Q: How does a small helical binder grip a surface that mixes greasy aromatic rings with acidic side chains and exposed backbone?

A: It has to cover the rings without stranding polar groups that give up their water. That is the problem at this site on a DUF4352 domain-containing protein from Streptococcus. All structures and effects on binding here are computed, not measured, and may be mistaken.

Q: The target sequence is: MLFLDLKIKKSKDIPTYKMSETFKIADVEYTIHSKEVAQNVGGEFGMNAKGSYLILNVTVKNNGTKAITVSDSDFKLVKDKTEYKTDSTAGIYANDDANLFFTSVNPENEVTGNVVFDLNPDTISDTNLKLKVDAGFGNSNKAFVTINE

The starting binder, with 82 residues and two helices, is: NPEGDTPEQKEKKRPIVPIIHISHKILLEQLEILYQALKYHQYLAEQGIDKPENEAIVAIIESIMRPLKGALEAVIRIFKAL

Co-folded model of the target and the binder:
């Protein structure tokens, strides 16, 4: 009982990183390479944003000893108290062979792909907007990335 | 392709397009539920709580997710071919 209470109270603050900076959550490396704003993904037979698409190109590398699963739902945008989920259907059109839908990544392998959000353009450019990488339960399994200056 | 599909081609594709959208949404939803359960049991094992049992549950969830991921990939390929 007491050990569990102390463990919970000693949870670390969630760290903040920059774009193009490779960071780790446990034995998994993340890099947010680029951002792009677009009104369409996939061309004529693709999808159009309701607001605008914010497209983040990400790499996830497994330096652990066991396979991991990676999904676009690991990535969220946060502004103040509001969380914004990926548009997974738009993500289908924004990726060719790269696949961020529950992808198994073996040790020493990596996956690179696009995660897509459909947001109000004012939110996309807001300097308070951050990416949250949510790799699992507990603050030690989370990270923020500053995507706007 | 500036002309795109003719009205007749679009009509023949209509029943497939809604079914593929529903199948894709169902598969994503099921996989997300399993994925959150996977993360939860992984966390319990990381904390040393019933570690052998939670590692076994993780393996079971992964084995269930694998064919659903395969099905999702197949649906996505069909969806993009239309």
């Amino acid at each position: 009982m007491l050990f569990l209470d102390l463990k919970i109270k000693k949870s670390k603050d969630i760290p903040t990183y920059k774009m193009s900076e490779t960071f780790k959550i446990a034995d998994v490396e993340y890099t947010i390479h680029s951002k792009e704003v677009a009104q369409n993904v996939g061309g004529e037979f693709g999808m159009n944003a309701k607001g605008s698409y914010l497209i983040l190109n990400v790499t996830v590398k497994n330096n652990g000893t066991k396979a991991i699963t990676v999904s676009d739902s690991d990535f969220k945008l946060v502004k103040d108290k509001t969380e914004y989920k990926t548009d997974s259907t738009a993500g289908i059109y924004a990726n060719d062979d790269a696949n961020l839908f529950f992808t198994s990544v073996n040790p020493e392998n990596e996956v690179t792909g696009n995660v897509v959000f459909d947001l109000n353009p004012d939110t996309i450019s807001d300097t308070n907007l951050k990416l949250k990488v949510d790799a699992g339960f507990g603050n030690s399994n989370k990270a923020f990335v500053t995507i706007n200056e | 392709n500036p002309e795109g599909d003719t009205p007749e081609q679009k009509e023949k594709k209509r029943p497939i397009v809604p079914i593929i959208h529903i199948s894709h949404k169902i598969l994503l939803e099921q996989l997300e539920i399993l994925y959150q359960a996977l993360k939860y049991h992984q966390y319990l094992a990381e904390q040393g709580i019933d570690k052998p049992e939670n590692e076994a549950i993780v393996a079971i969830i992964e084995s269930i997710m694998r064919p659903l991921k395969g099905a999702l990939e197949a649906v996505i390929r069909i969806f993009k071919a239309l």

Each trial makes swaps in the best binder so far, the working design. The first changes leucine 72 to arginine and lysine 80 to histidine. Leu72 grazes the target's Phe101, while Lys80 lies against its Ile92 and hydrogen-bonds to the backbone there and at Asn95. What happens?

A: The design ranks about the same, so neither swap is kept. Arg72 bonds to the target's backbone at Phe101 and His80 at Asp96, perhaps just trading one polar attachment for another.

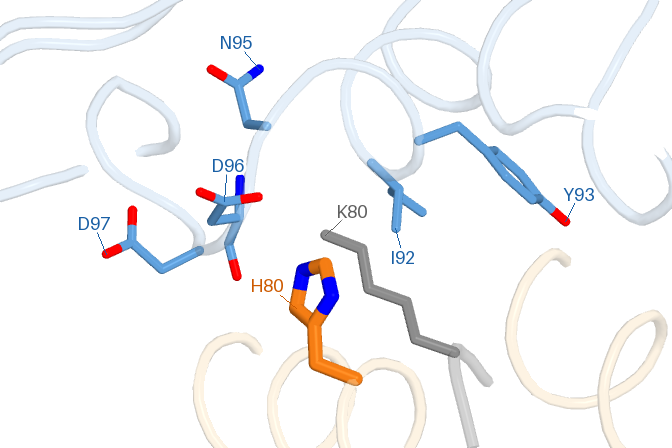
Lysine 80 to histidine near Ile92, Asn95 and Asp96, with the old side chain gray, the new one orange and target residues blue. Here and below, any dashes link polar atoms that lie close in one sampled model; some don't hold up in repeat predictions, and the text doesn't count them.

Q: What about asparagine 1 to glutamine, leucine 31 to histidine and lysine 69 to tyrosine? Asn1 is free; the others, on opposite helices, touch the target's Phe102.

A: Computed binding goes down sharply. Gln1 stays free, and His31 and Tyr69 still reach Phe102, so the contacts explain little. Histidine may be too polar beside that ring.

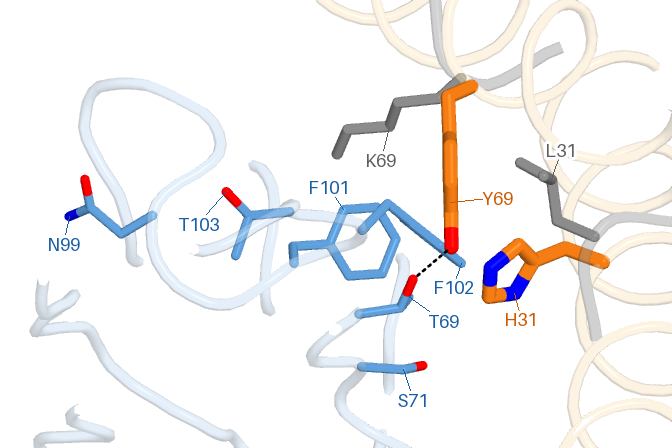
Lysine 69 to tyrosine and leucine 31 to histidine around target Phe101 and Phe102.

Q: Next come tyrosine 35 to histidine and tyrosine 43 to leucine, both in the first helix. Tyr35 lies across the target's Thr69, Ser71, Asp74 and Phe102, hydrogen-bonding to Asp74 and the Thr69 backbone. Tyr43 meets the target's Phe137.

A: This ranks far lower. His35 keeps the Asp74 bond but loses Ser71 and the backbone bond, while Leu43 still meets Phe137. The smaller, more polar ring may cover its patch less well.

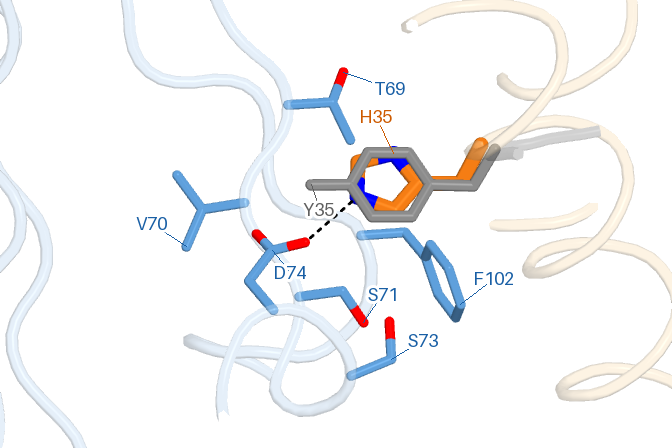
Tyrosine 35 to histidine beside target Thr69, Ser71, Asp74 and Phe102.

Q: And leucine 31 to alanine, tyrosine 35 to asparagine and lysine 69 to leucine? All three original residues touch the target's Phe102.

A: The modelled interface deteriorates badly. The binder shifts, and although Ala31 and Leu69 remain against Phe102, Asn35 only skims the target. Removing so much bulk probably leaves the patch underfilled.

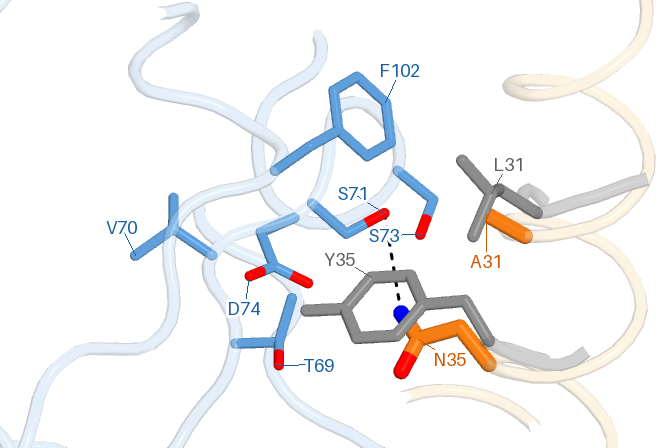
Tyrosine 35 to asparagine and leucine 31 to alanine near target Ser71, Asp74 and Phe102.

Q: Try leucine 28 to proline, leucine 31 to tyrosine and phenylalanine 79 to tyrosine. On the target, Leu28 brushes Ser88, Phe101 and Phe102, Leu31 meets Phe102, and Phe79 meets Tyr93.

A: It ranks much worse. In a shifted pose, Pro28 and Tyr31 contact the target's Phe101, and Tyr79 adds a backbone bond to its Phe45. Proline lacks the amide hydrogen a helix needs, so distortion may outweigh those gains.

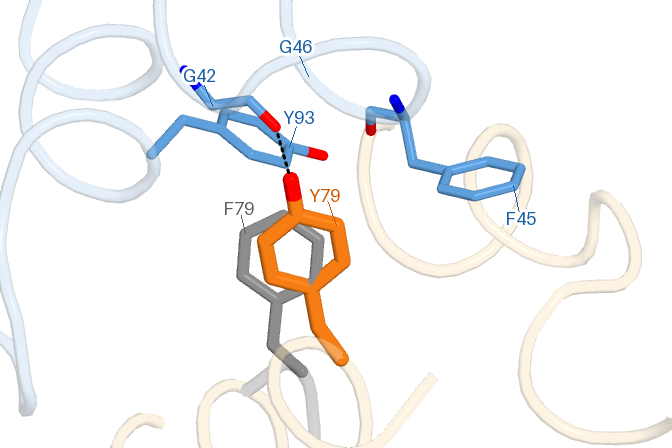
Phenylalanine 79 to tyrosine near target Phe45 and Tyr93, with the old binder laid onto the new pose.

Q: How about tyrosine 40 to lysine and lysine 80 to proline? Tyr40 rests against the target's Phe137, and Lys80 holds its backbone at Ile92 and Asn95.

A: Computed binding goes down. The binder moves, Lys40 hardly reaches Phe137, and Pro80 has no lasting contact. Weakening both ends of the interface is the likely cost.

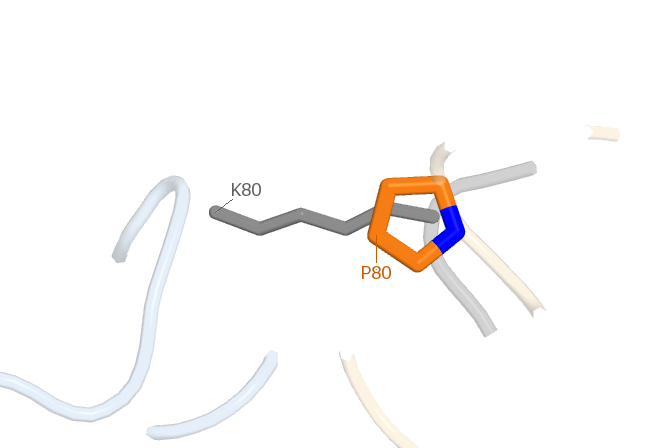
Lysine 80 to proline, with the old binder laid onto the new pose and no target residue near enough to draw.

Q: Now tyrosine 35 to isoleucine, leucine 38 to tyrosine and lysine 69 to tyrosine. Tyr35 and Lys69 share the target's Phe102, and Leu38 grazes its Thr69.

A: The design ranks far worse. No reliable binding position emerges, so there are no new contacts from which to read a cause.

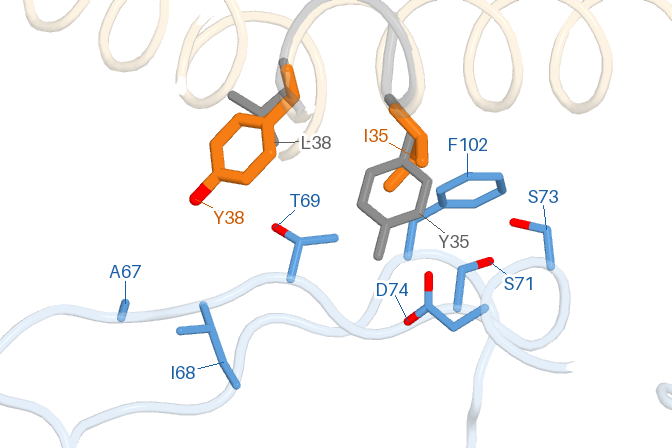
Tyrosine 35 to isoleucine and leucine 38 to tyrosine near target Thr69 and Phe102, with the variant laid onto the earlier pose.

Q: What follows from leucine 28 to isoleucine, tyrosine 35 to leucine and lysine 80 to tyrosine? Leu28 sits loosely by the target's Ser88, Tyr35 spans its Asp74 patch, and Lys80 touches its Ile92.

A: This ranks lower, and the pose moves. Ile28 reaches the target's Ser88 and Ile92, Leu35 retains only Thr69 and Phe102, and Tyr80 keeps just the Asn95 backbone bond. The combined losses may be responsible.

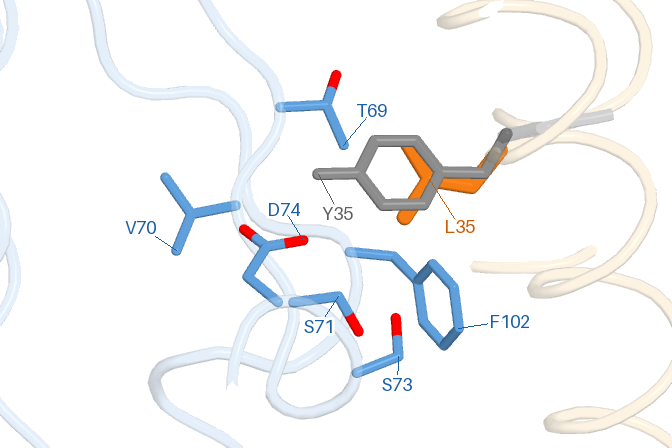
Tyrosine 35 to leucine near target Thr69, Asp74 and Phe102.

Q: And asparagine 1 to tyrosine with tyrosine 35 to isoleucine? Asn1 has no partner, while Tyr35 bonds to the target's Thr69 and Asp74.

A: The modelled interface deteriorates. Tyr1 stays free, and Ile35 touches the target's Thr69, Ser71 and Phe102 without hydrogen bonds. The binder shifts, bringing its Lys10 to the target's Glu44. Isoleucine branches close to the backbone and may fit less well than a flat ring.

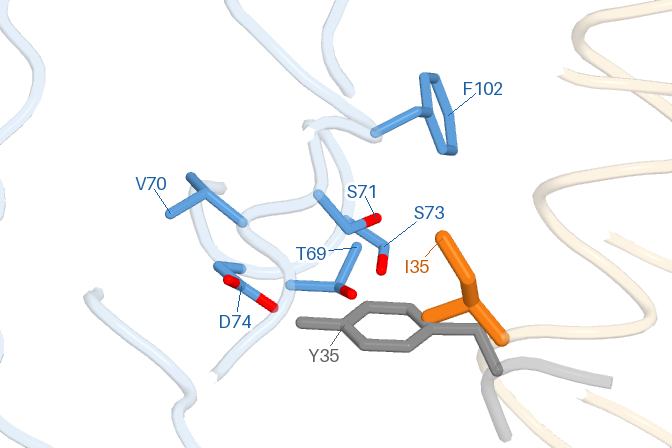
Tyrosine 35 to isoleucine near target Thr69, Ser71 and Phe102.

Q: What about aspartate 5 to leucine, in the opening loop, and valine 17 to leucine, in the first helix? Neither original residue steadily touches the target.

A: Computed binding goes up, and this becomes the working design. Both leucines reach the target's Phe45 in a shifted pose, joined by the binder's Lys10 and Lys13, and Lys10 forms a salt bridge with the target's Glu44. Sheltering that ring from water probably helps, though neither leucine is tested alone.

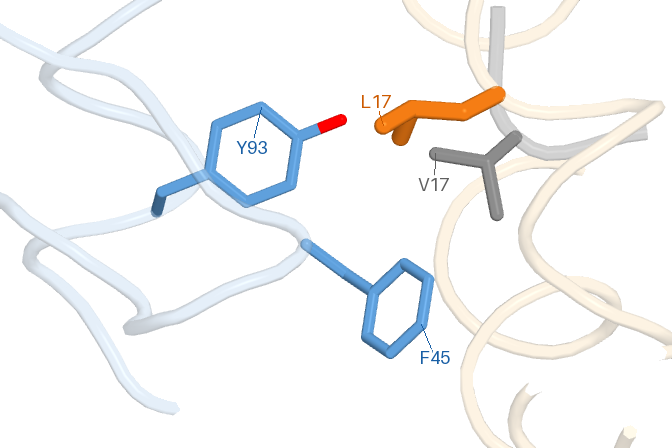
Valine 17 to leucine near target Phe45 and Tyr93, with the old binder laid onto the new pose.

Q: From there, take leucine 17 to lysine, leucine 31 to arginine and tyrosine 40 to histidine. These residues cover the target's Phe45, Phe102 and Phe137, respectively.

A: The result ranks far lower. Lys17 and Arg31 stay by their rings and add bonds to target backbone, but His40 loses contact, and the binder's Lys69 loses backbone bonds. Burying charges beside greasy rings may cost more than the new bonds repay.

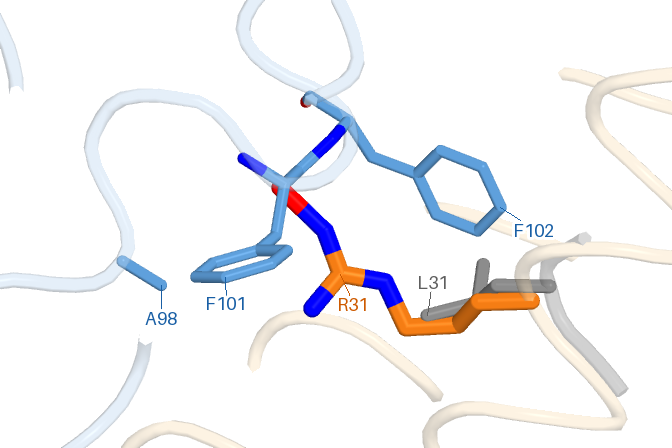
Leucine 31 to arginine near target Ala98, Phe101 and Phe102.

Q: Next are arginine 14 to tyrosine, leucine 31 to isoleucine and lysine 69 to asparagine. Arg14 pairs with the target's Glu44, and Leu31 meets its Phe102. Lys69 now bonds to the target's Thr103 and its backbone at Ala98 and Phe101.

A: Computed binding goes down steeply. Ile31 keeps Phe102, but Tyr14 is unattached and Asn69 seems too short for lysine's bonds. The binder shifts, and its Leu5 and Lys10 leave the target's Phe45, so several losses probably add up.

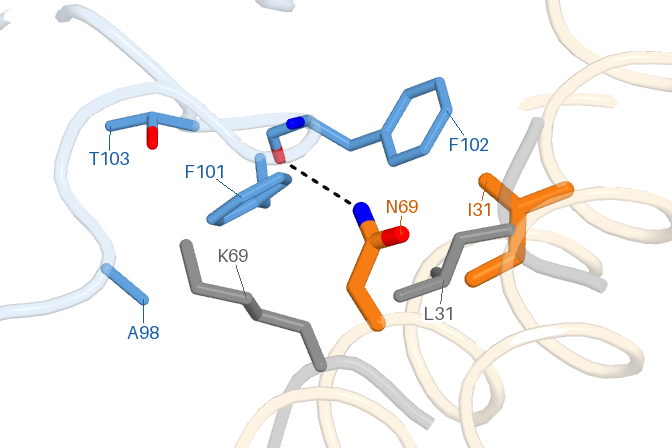
Lysine 69 to asparagine and leucine 31 to isoleucine near target Ala98, Phe102 and Thr103.

Q: And leucine 38 to methionine with glutamate 73 to histidine? The originals only brush the target's Thr69 and Ala98, respectively.

A: The ranking holds about level, and the working design stays. Met38 is free, while His73 rests against Ala98 and bonds to the target's backbone at Phe101 and Phe102. Losses elsewhere, including the binder's Lys13 leaving the target's Phe45, may cancel this.

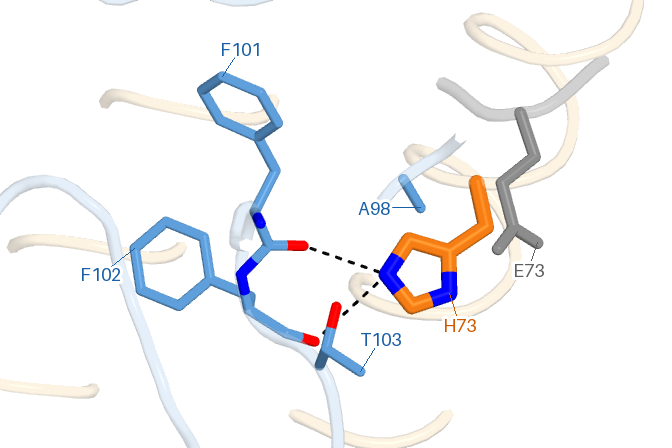
Glutamate 73 to histidine near target Ala98, Phe101 and Phe102.

Q: Consider arginine 14 to glutamine, histidine 21 to glutamate and tyrosine 43 to phenylalanine. On the target, Arg14 pairs with Glu44, His21 touches Gly46, Met47 and Tyr93, and Tyr43 meets Phe137.

A: It ranks worse. Phe43 keeps its partner, but Gln14 and Glu21 have none, and the binder's Leu5 and Lys10 slip off Phe45 as the pose changes. A more negative helix probably suits the loop carrying Glu44 poorly.

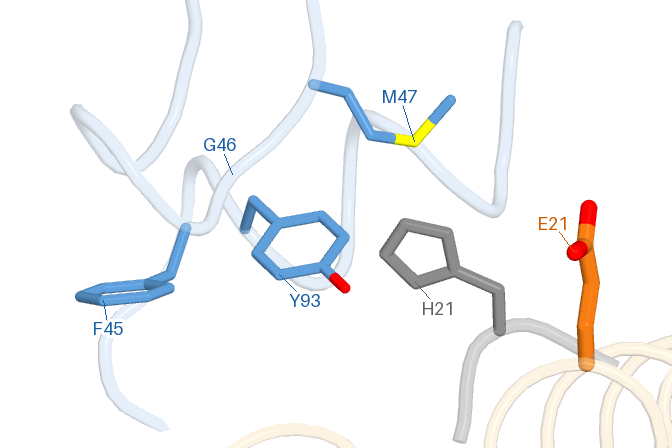
Histidine 21 to glutamate near target Gly46, Met47 and Tyr93.

Q: What of lysine 69 to valine and lysine 80 to tyrosine? Both lysines bond to target backbone, Lys69 at Ala98 and Phe101, and Lys80 now at Asp96.

A: The modelled interface deteriorates. Val69 only skims the target's Phe101 and Phe102, and Tyr80 makes no lasting contact. Lysine's long reach and amino tip plausibly suit exposed backbone oxygens, though either swap could be responsible.

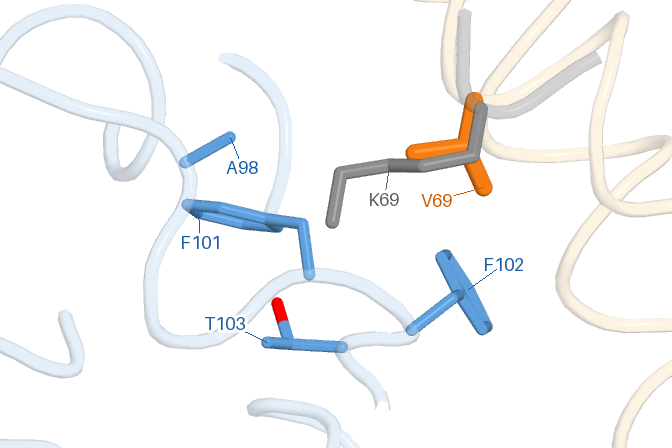
Lysine 69 to valine near target Ala98, Phe101 and Thr103.

Q: Now tyrosine 35 to leucine with lysine 80 to glutamate. Tyr35 still bonds to the target's Thr69 and Asp74, and Lys80 to its Asp96 backbone.

A: Computed binding is essentially unchanged, and the swaps are not kept. Leu35 touches Thr69 and the target's Phe102, while Glu80 scarcely reaches Asp96. The lost bonds appear dispensable here, perhaps because the added grip on the target's Phe45 steadies the binder.

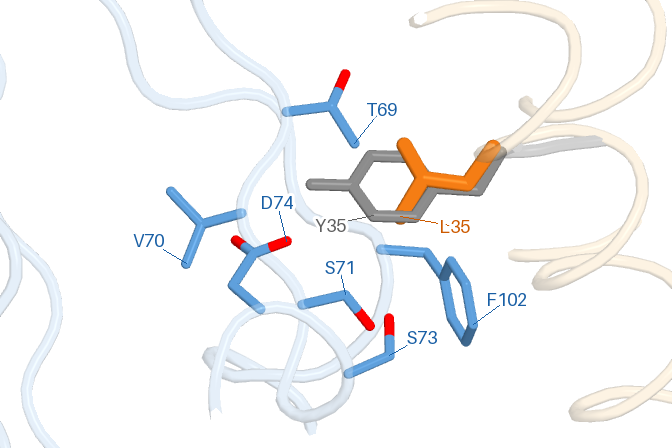
Tyrosine 35 to leucine beside target Thr69, Ser71 and Phe102.

Q: What about histidine 24 to isoleucine, isoleucine 76 to methionine and phenylalanine 79 to tryptophan? On the target, His24 touches Ile92 and Tyr93, Ile76 touches Ile92, and Phe79 now meets Phe45.

A: This ranks higher and becomes the working design. Ile24 covers the target's Thr89, Ile92 and Tyr93, and Met76 extends from Ile92 to Asp97 and Ala98. Trp79 spans the target's Gly42, Phe45 and Tyr93 and bonds to the Phe45 backbone. Fuller nonpolar coverage is the likely reason, with credit belonging to the set.

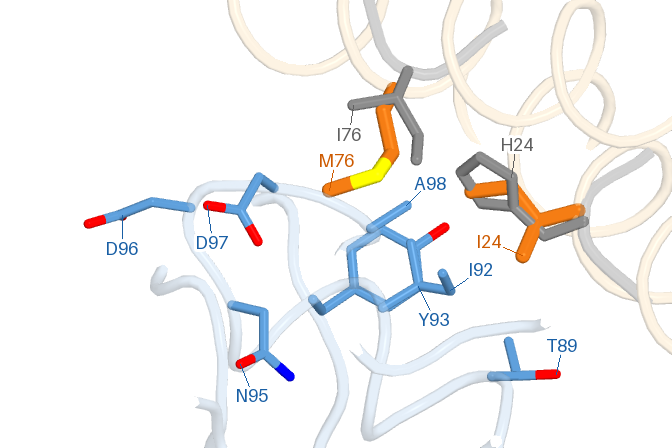
Histidine 24 to isoleucine and isoleucine 76 to methionine around target Thr89, Ile92, Tyr93 and Ala98.

Q: And tyrosine 35 to phenylalanine with tyrosine 43 to isoleucine? Tyr35 covers and bonds to the target's Thr69 and Asp74, and Tyr43 meets its Phe137.

A: The design ranks about the same, so both tyrosines stay. Phe35 covers the same patch without hydrogen bonds, and Ile43 still meets Phe137. Nonpolar coverage seems to matter more here than either hydroxyl.

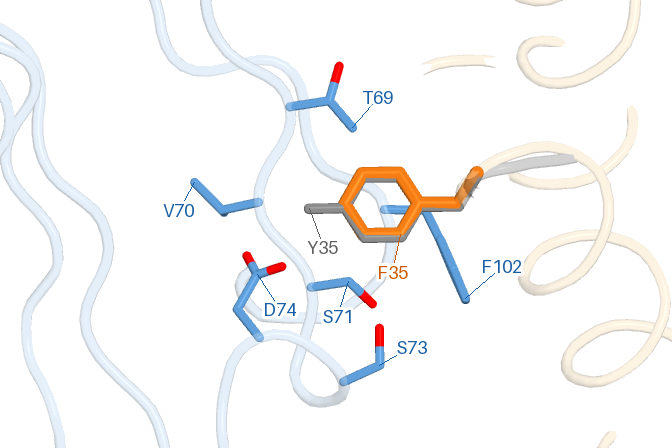
Tyrosine 35 to phenylalanine against target Thr69, Ser71, Asp74 and Phe102.

Q: Which design is best overall?

A: The one carrying Leu5, Leu17, Ile24, Met76 and Trp79. It ranks far better than the start, and its interface is predicted with confidence.

Its sequence is: NPEGLTPEQKEKKRPILPIIHISIKILLEQLEILYQALKYHQYLAEQGIDKPENEAIVAIIESIMRPLKGALEAVMRIWKAL

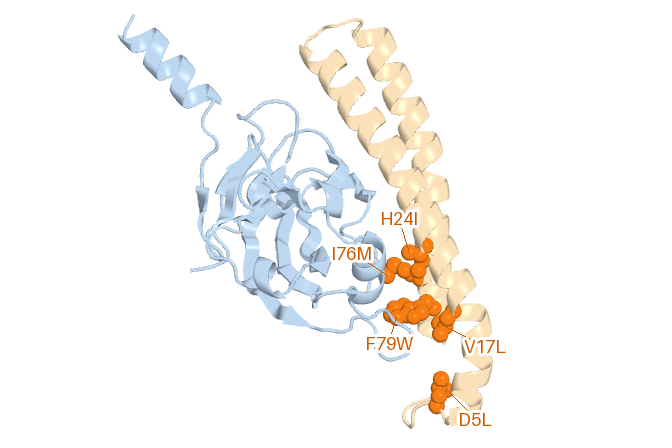
The final complex, with the target pale blue, the binder pale orange and side chains that differ from the start as orange spheres.

Q: What does this target want from a binder?

A: The predictions favor nonpolar cover for its aromatic rings. Binder Leu5, Leu17 and Trp79 surround the target's Phe45, while Ile24 and Met76 cover the region around its Ile92. Leu31 and Tyr35 meet the target's Phe102, and Tyr40 and Tyr43 its Phe137. In the later designs, position 35 tolerates phenylalanine or leucine, and position 43 isoleucine.

They also favor long, positive side chains: binder Lys10 and Arg14 beside the target's Glu44, and Lys69 reaching its backbone. Position 80 appears more forgiving.

What they disfavor is proline in the helices, small polar residues at 35, charges replacing the leucines against rings, and replacing Leu31 or Lys69. Those swaps all come in combinations, so their individual effects remain uncertain.